Tuning a minibinder against an archaeal nucleotidyltransferase domain

The surface this binder covers is mostly helical, with a short loop and a bit of strand at one side. It mixes aromatic and other nonpolar side chains with several arginines and lysines, and belongs to a nucleotidyltransferase domain-containing protein from the TACK group of archaea.

The target sequence: MRESDKMKLKKKIGEVLERRGEIIAAYLYGSTVKGYEGKGSDIDVGLLLREDFEADVLYPARIAGEIREGCNLDQEVDVRILNMMPCRFLHQVIKEGEVILSADDEKRVKFETSVIDKYMDLKPFYDQYDEKRKERLLKCA

The starting binder: QTYAELIQEKVKQSPDEPEAFDEMLSILFNMVMNGLSKEEVKEIFDEVDYSKFEEDPEDIKQDFLEVFEKMAQ

Predicted structure:
Amino acid sequence: MRESDKMKLKKKIGEVLERRGEIIAAYLYGSTVKGYEGKGSDIDVGLLLREDFEADVLYPARIAGEIREGCNLDQEVDVRILNMMPCRFLHQVIKEGEVILSADDEKRVKFETSVIDKYMDLKPFYDQYDEKRKERLLKCA
Amino acid sequence: QTYAELIQEKVKQSPDEPEAFDEMLSILFNMVMNGLSKEEVKEIFDEVDYSKFEEDPEDIKQDFLEVFEKMAQ
Repeated sequence: MRESDKMKLKKKIGEVLERRGEIIAAYLYGSTVKGYEGKGSDIDVGLLLREDFEADVLYPARIAGEIREGCNLDQEVDVRILNMMPCRFLHQVIKEGEVILSADDEKRVKFETSVIDKYMDLKPFYDQYDEKRKERLLKCA
Repeated sequence: QTYAELIQEKVKQSPDEPEAFDEMLSILFNMVMNGLSKEEVKEIFDEVDYSKFEEDPEDIKQDFLEVFEKMAQ
């Protein structure tokens, strides 16, 4: 995706989402941000919600539908709630993703700092597991 | 909801073993921050269903207990 098209997409998604009071911040991530888009590529959106908001099981799908309709998108939209995701995933969203909406900059920055700090603590264990798993896969190959 | 129930829920929702590992590690980190003892963590991990992992369940438990020891230091 060209940079100008991505900026327009982010702006349109932000306009759809800014009406909601439960969203602290929203991120665009995945293949759309990296410039890889093939047929069947999803638009990946991550939402940081207020802690006092109780999302039901259908909430992500409703937001995905609102984005797809409001932005007139042909692509599928995948929405994930970031609040309880594993640290490695959150770190990747923060590092490689782009902010769509920041309704509360202070809470967003605190969240990002916390994820980065936790990731640095966990990185040795991620590296150890990844290496051990690679060895197992080579043995089975 | 107990830690064992939380782990089981997150592991079952995970699409593969690496995501299941990331979920378990994140929850283990929370157990450390909440001050659980090694014995409490061991009892929790004794209740988990390890069918998503290719390794023997006893090896997986031992791996996570070693990670717990390192984190708790």

The binder has 73 residues and meets the target mainly through its second and fourth helices. Every residue named here with a number of 80 or above is the target's; the rest are the binder's. Nothing has been tested in a lab, so all structures and binding outcomes are a model's predictions. Each design is built on the running best and compared with it.

Problem: What happens with S to D at position 26 and D to E at position 59?

Solution: The pair is predicted to improve binding greatly, and becomes the running best. In helix 2, S26 hydrogen-bonds to the target's K118, whereas D26 bonds to Y126 and the backbone of C87. In helix 4, D59 has no steady partner, but the longer E59 forms a salt bridge with R136. The binder also shifts, letting E19 pair with R80, so the credit cannot be divided.

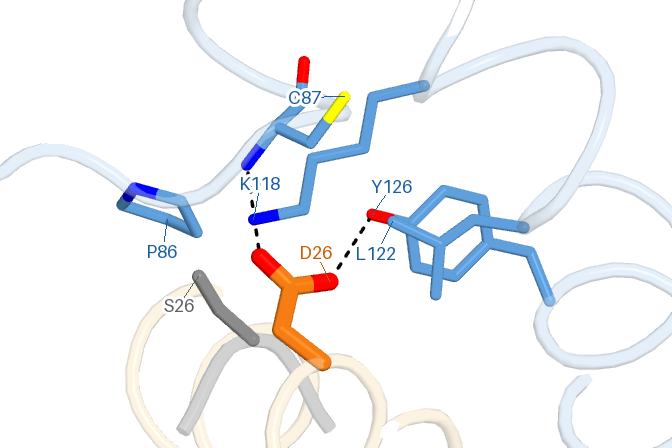
S to D at position 26 near target C87, K118 and Y126, with the old side chain gray, the new one orange and target residues blue. The close-ups each come from a single predicted structure, whose polar contacts are dashed; some don't hold up in repeat predictions, and the text doesn't count them.

Problem: How does the binder take E to H at position 23, E to D at position 55 and E to D at position 66?

Solution: Binding is predicted to improve, and all three are carried forward. H23 keeps the contact with the target's P86 and adds M85, perhaps because a ring suits that nonpolar loop. D55, in a binder loop, holds R136 but gives up R133 and L137, while D66 preserves the salt bridge to K132. No mutation is isolated.

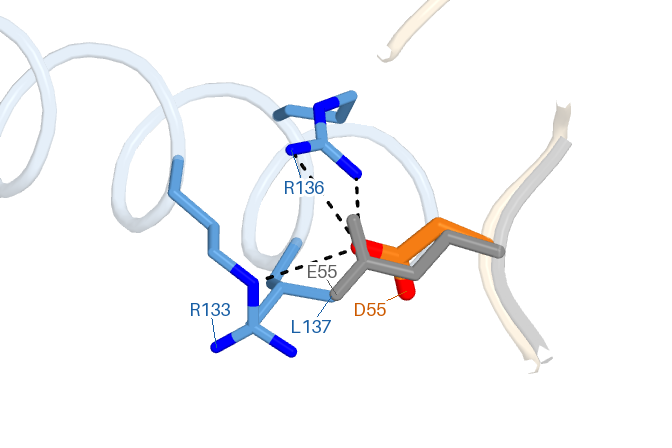
E to D at position 55, with target R133, R136 and L137.

Problem: What about E to Q at position 19, H to F at position 23 and F to Y at position 29?

Solution: Predicted binding is essentially unchanged, so the running best stays. The neutral Q19 loses the salt bridge to R80, and F23 covers the same loop residues as histidine. Y29 adds a hydrogen bond to the target's D121 and a contact with K118. Gains and losses may cancel.

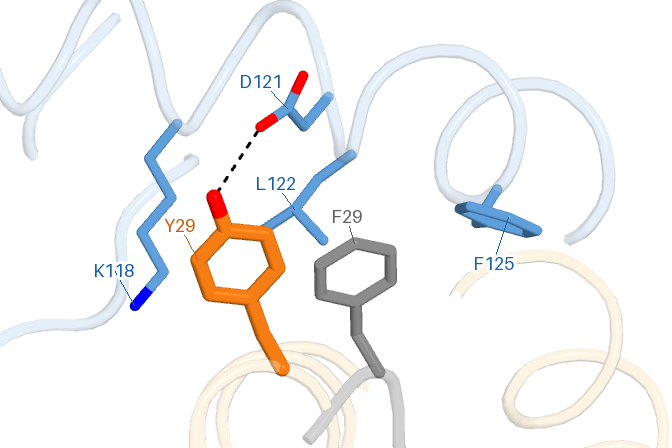
F to Y at position 29, with target K118, D121 and L122.

Problem: Where do E to K at position 19, L to F at position 25 and D to R at position 63 lead?

Solution: They are predicted to impair binding severely, and the model cannot place the binder reliably. E19 and D63 pair with the target's R80 and R136 in the running best, so positive replacements plausibly meet repulsion. F25 may also crowd the space leucine fills against Y126 and Y129.

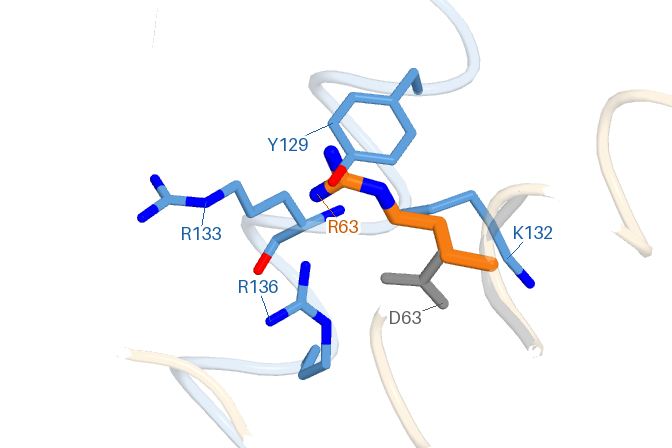
D to R at position 63, laid onto the earlier pose, with target Y129, K132 and R136.

Problem: What comes of E to D at position 17, H to N at position 23 and D to Y at position 66?

Solution: This set is predicted to impair binding sharply. The shorter D17 loses the salt bridge to R133, N23 keeps P86 but lets go of M85, and Y66 trades a salt bridge with K132 for a graze of Q128. The binder shifts too, breaking the bond from D26 to Y126.

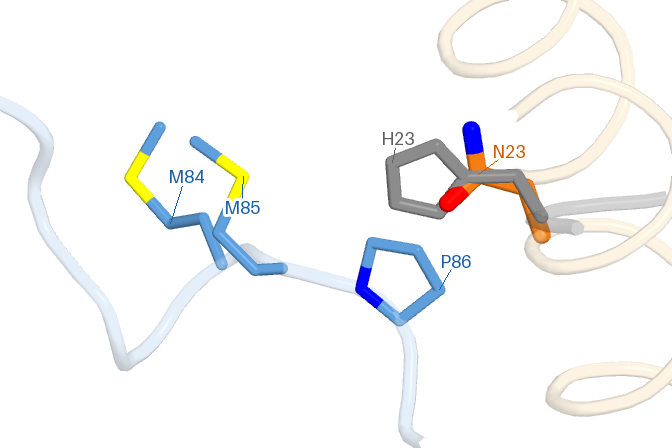
H to N at position 23, with target M84, M85 and P86.

Problem: Do L to I at position 25 and F to L at position 64 make a difference?

Solution: Hardly any is predicted, and neither is kept. I25 still rests against the target's Y126, but both positions lose touch with Y129. Elsewhere D22 gains Y126 and E59 gains a salt bridge to R136, which may compensate.

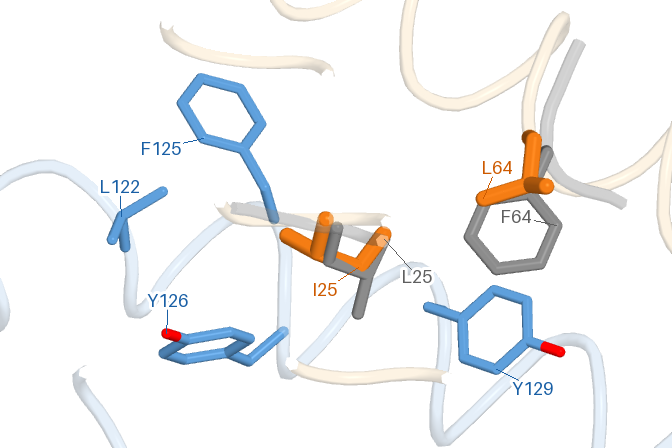
L to I at position 25 and F to L at position 64, with target Y126 and Y129.

Problem: How do E to I at position 17 and D to L at position 55 fare?

Solution: Swapping these acids for hydrocarbons is predicted to impair binding. I17 finds no steady partner where glutamate paired with R133. L55 still lies against R136 but cannot form a salt bridge. Contact alone seems a poor substitute for opposite charge here.

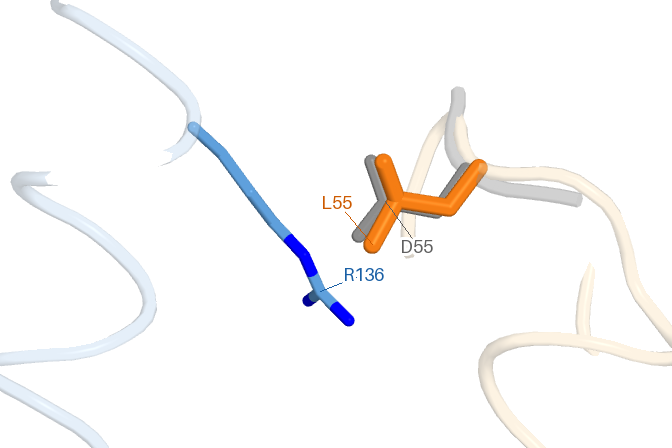
D to L at position 55, the old binder laid onto the new pose, with target R136.

Problem: What follows from E to D at position 19, H to E at position 23 and M to Y at position 71?

Solution: Together they are predicted to impair binding badly. D19 keeps the negative charge yet loses both R80 and P86, suggesting that reach matters. E23 gives up M85, while Y71 meets the target's F125 just as methionine does.

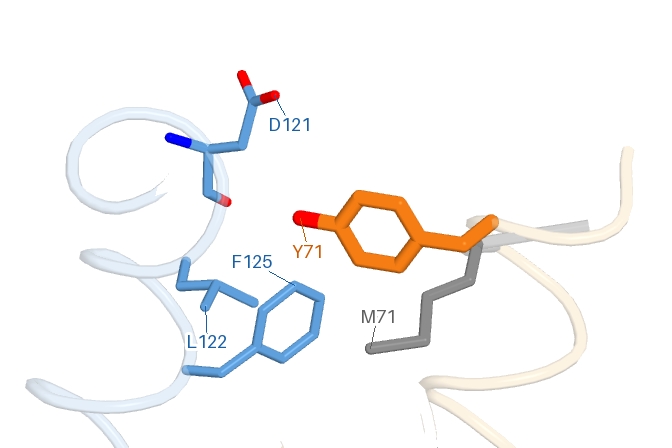
M to Y at position 71, the old binder laid onto the new pose, with target D121, L122 and F125.

Problem: What is the effect of F to H at position 21 and F to L at position 64?

Solution: These mutations are predicted to improve binding, giving a new running best. Like phenylalanine, H21 lies against the target's Y129 and R133, but its ring nitrogens let it hydrogen-bond to both. L64 keeps its contact with Y129 this time, while E17 loses its salt bridge to R133. The added hydrogen bonds are a likely explanation, though histidine is never tried alone.

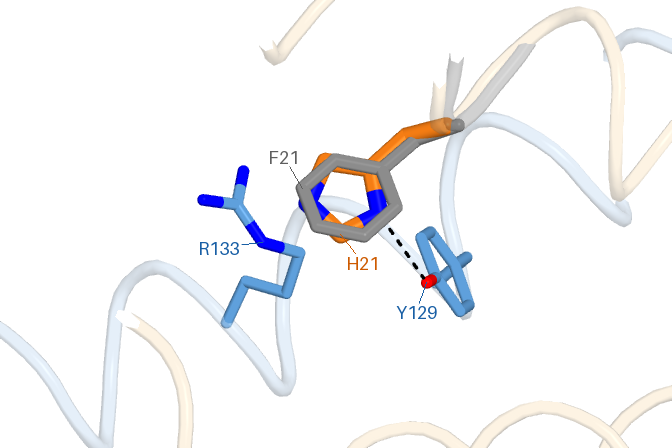
F to H at position 21, with target Y129 and R133.

Problem: What if we combine E to K at position 17, H to F at position 21 and E to W at position 59?

Solution: The combination is predicted to impair binding heavily. F21 keeps the ring contacts without the hydrogen bonds. W59 touches R136 and C140 but cannot make glutamate's salt bridge, and D55 loses its bridge to R136 as well. K17 has no steady contact, where glutamate only brushed R133.

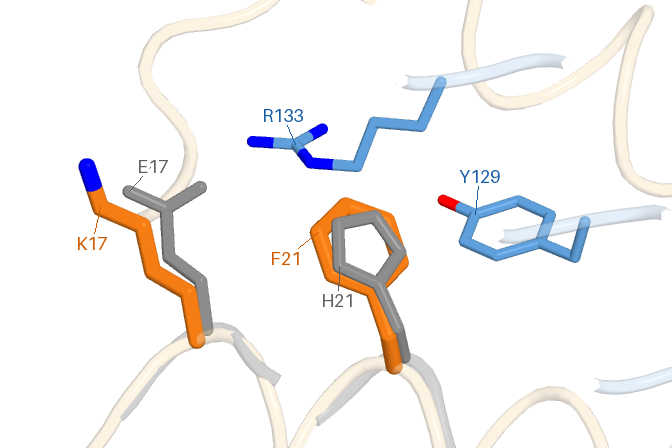
H to F at position 21 and E to K at position 17, with target Y129 and R133.

Problem: How does the interface respond to Q to R at position 13 and K to H at position 70?

Solution: Predicted binding stays about level, and the running best stands. Position 13, in helix 1, only grazes the target's M84 either way. H70 keeps F125 and adds a hydrogen bond to Q128, a reminder that an extra bond need not bring a gain.

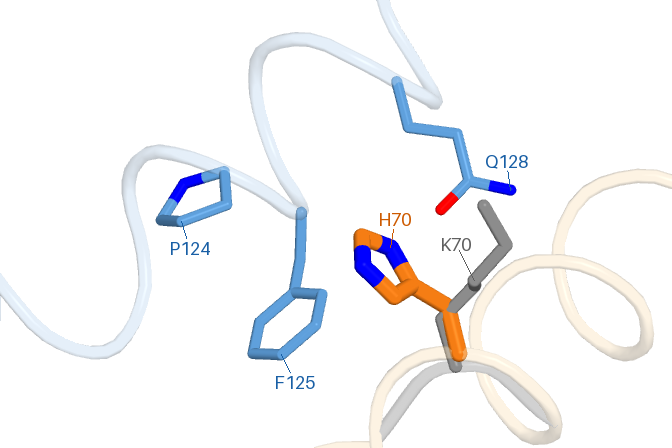
K to H at position 70, with target P124, F125 and Q128.

Problem: What do H to Y at position 21 and D to W at position 26 do?

Solution: They are predicted to impair binding drastically, leaving no dependable placement. Both original residues make hydrogen bonds, H21 to Y129 and R133, and D26 to Y126 and the C87 backbone. Larger rings probably cannot reproduce that geometry, and tryptophan lacks aspartate's accepting oxygens.

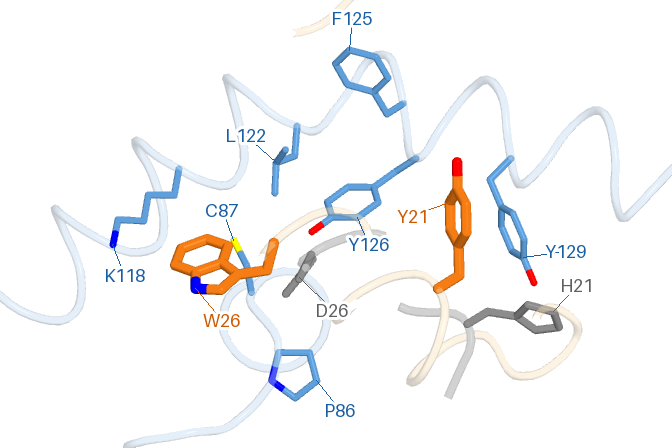
D to W at position 26 and H to Y at position 21, with target C87, Y126 and Y129.

Problem: And D to N at position 26 with E to M at position 59?

Solution: This pair is also predicted to impair binding severely, with the binder's position uncertain. The sizes change little, but both charges go. M59 cannot form a salt bridge with R136, and N26 turns one of the oxygens available to C87 and Y126 into a hydrogen-bond donor. Either could be responsible.

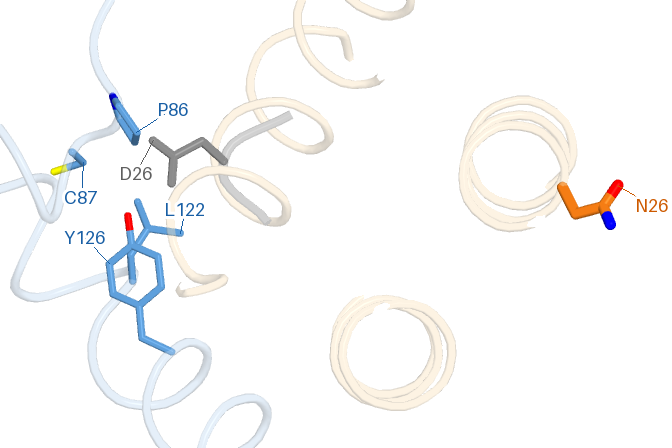
D to N at position 26, laid onto the earlier pose, with target P86, C87 and Y126.

Problem: What results from E to Q at position 19 and M to V at position 71?

Solution: The design is predicted to impair binding. Q19 stays against P86 but loses the R80 salt bridge, and V71 still touches F125. Elsewhere H21 drops its hydrogen bond to R133, despite new contacts from L28 and V32 to F125. Q19 also appears in an earlier design that holds level, so its cost may depend on context.

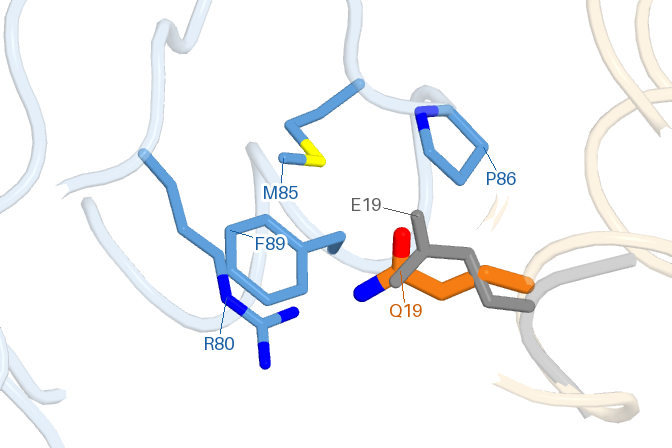
E to Q at position 19, with target R80, M85 and P86.

Problem: How about P to E at position 15, D to Y at position 63 and V to F at position 67?

Solution: These are predicted to impair binding greatly, and no trustworthy complex emerges. In the running best, the loop residue P15 touches R80, D63 pairs with R136, and V67 nestles among F125, Q128 and Y129. Two added rings may overcrowd helix 4's face, besides removing a charge.

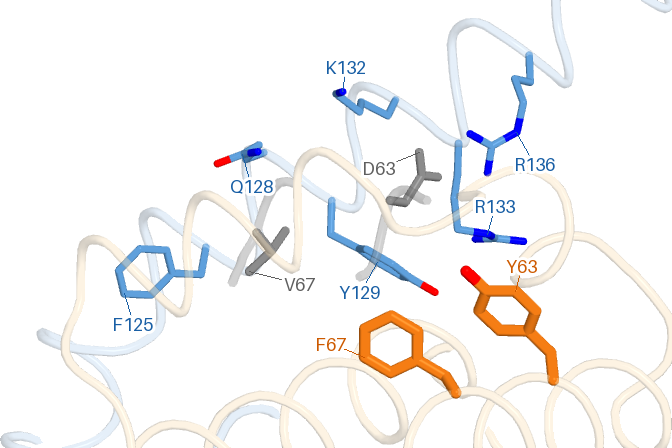
D to Y at position 63 and V to F at position 67, laid onto the earlier pose, with target F125, Y129 and R136.

Problem: What happens with E to K at position 19 and D to E at position 63?

Solution: Again the mutations are predicted to impair binding severely, and the model finds no convincing arrangement. K19 replaces the partner of R80 with a like charge, the more obvious suspect. E63 stays acidic, but its extra length might fit poorly beside Y129 and K132.

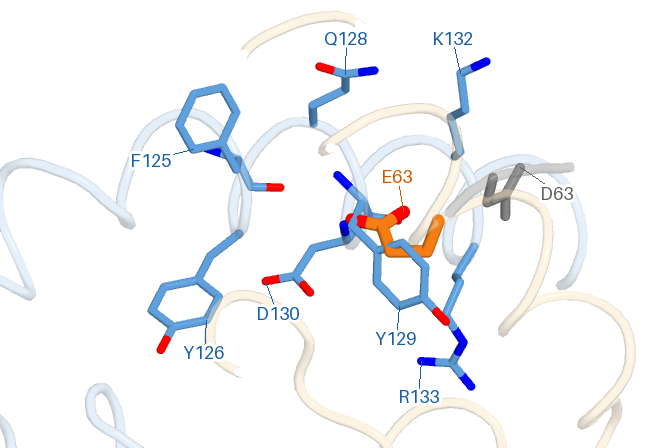
D to E at position 63, laid onto the earlier pose, with target Y129, K132 and R133.

Problem: What do we get from D to E at position 26, D to E at position 66 and K to W at position 70?

Solution: The trio is predicted to impair binding. E26 keeps the C87 backbone bond but exchanges the Y126 bond for a salt bridge to K118. E66 still pairs with K132, and W70 leaves F125 for P124 and Q128. Lost links from H21 to R133 and D55 to R136 may outweigh the additions.

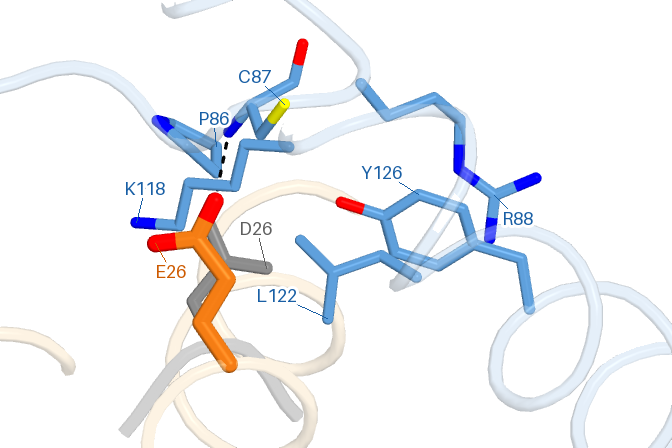
D to E at position 26, with target C87, K118 and Y126.

Problem: What is the outcome of D to F at position 26 and D to F at position 63?

Solution: The two rings are predicted to impair binding profoundly, with no reliable placement. Phenylalanine can supply neither the hydrogen bonds of D26 to C87 and Y126 nor the salt bridge of D63 to R136, and its bulk may add to the trouble.

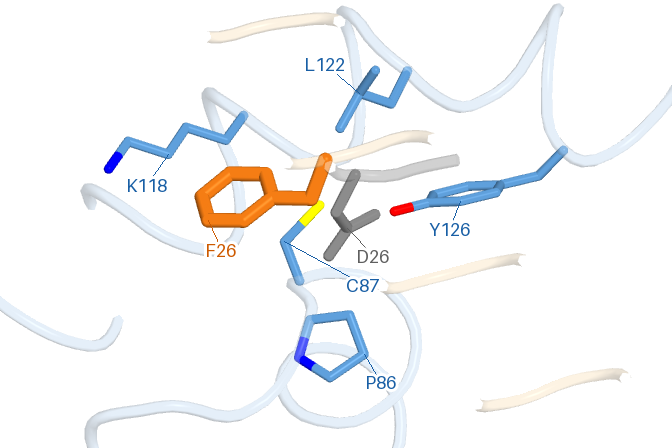
D to F at position 26, with target P86, C87 and Y126.

The overall best is the ninth design, with a confidently modelled interface and far better predicted binding than the start. It carries H21, H23, D26, D55, E59, L64 and D66.

Its sequence: QTYAELIQEKVKQSPDEPEAHDHMLDILFNMVMNGLSKEEVKEIFDEVDYSKFEDDPEEIKQDLLDVFEKMAQ

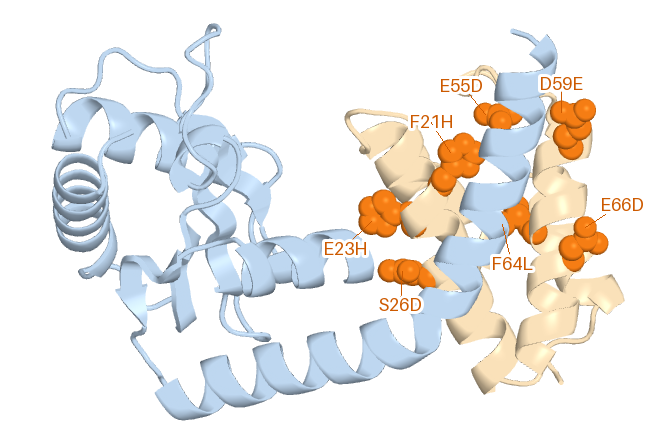
The final complex, target pale blue and binder pale orange, with side chains that differ from the start as orange spheres.

So what does this target want? With the caveat that mutations always come in groups, the predictions favor acids facing its basic residues: E19 for R80, D22 for R88, D66 for K132, and D55, E59 and D63 around R136. They favor aspartate at position 26, bonded to Y126 and the C87 backbone, histidine at 21 for Y129 and R133, and a ring at 23 over M85 and P86.

Between these polar anchors, they favor modest nonpolar side chains at 25, 64, 67 and 71 against the target's F125, Y126 and Y129, and an aromatic at 29 beside L122. Position 13 looks tolerant, and 70 accepts lysine or histidine. The things to avoid are positive charge at 19 or 63, bulky rings at 26 or 63, and stripping the acids that face R136.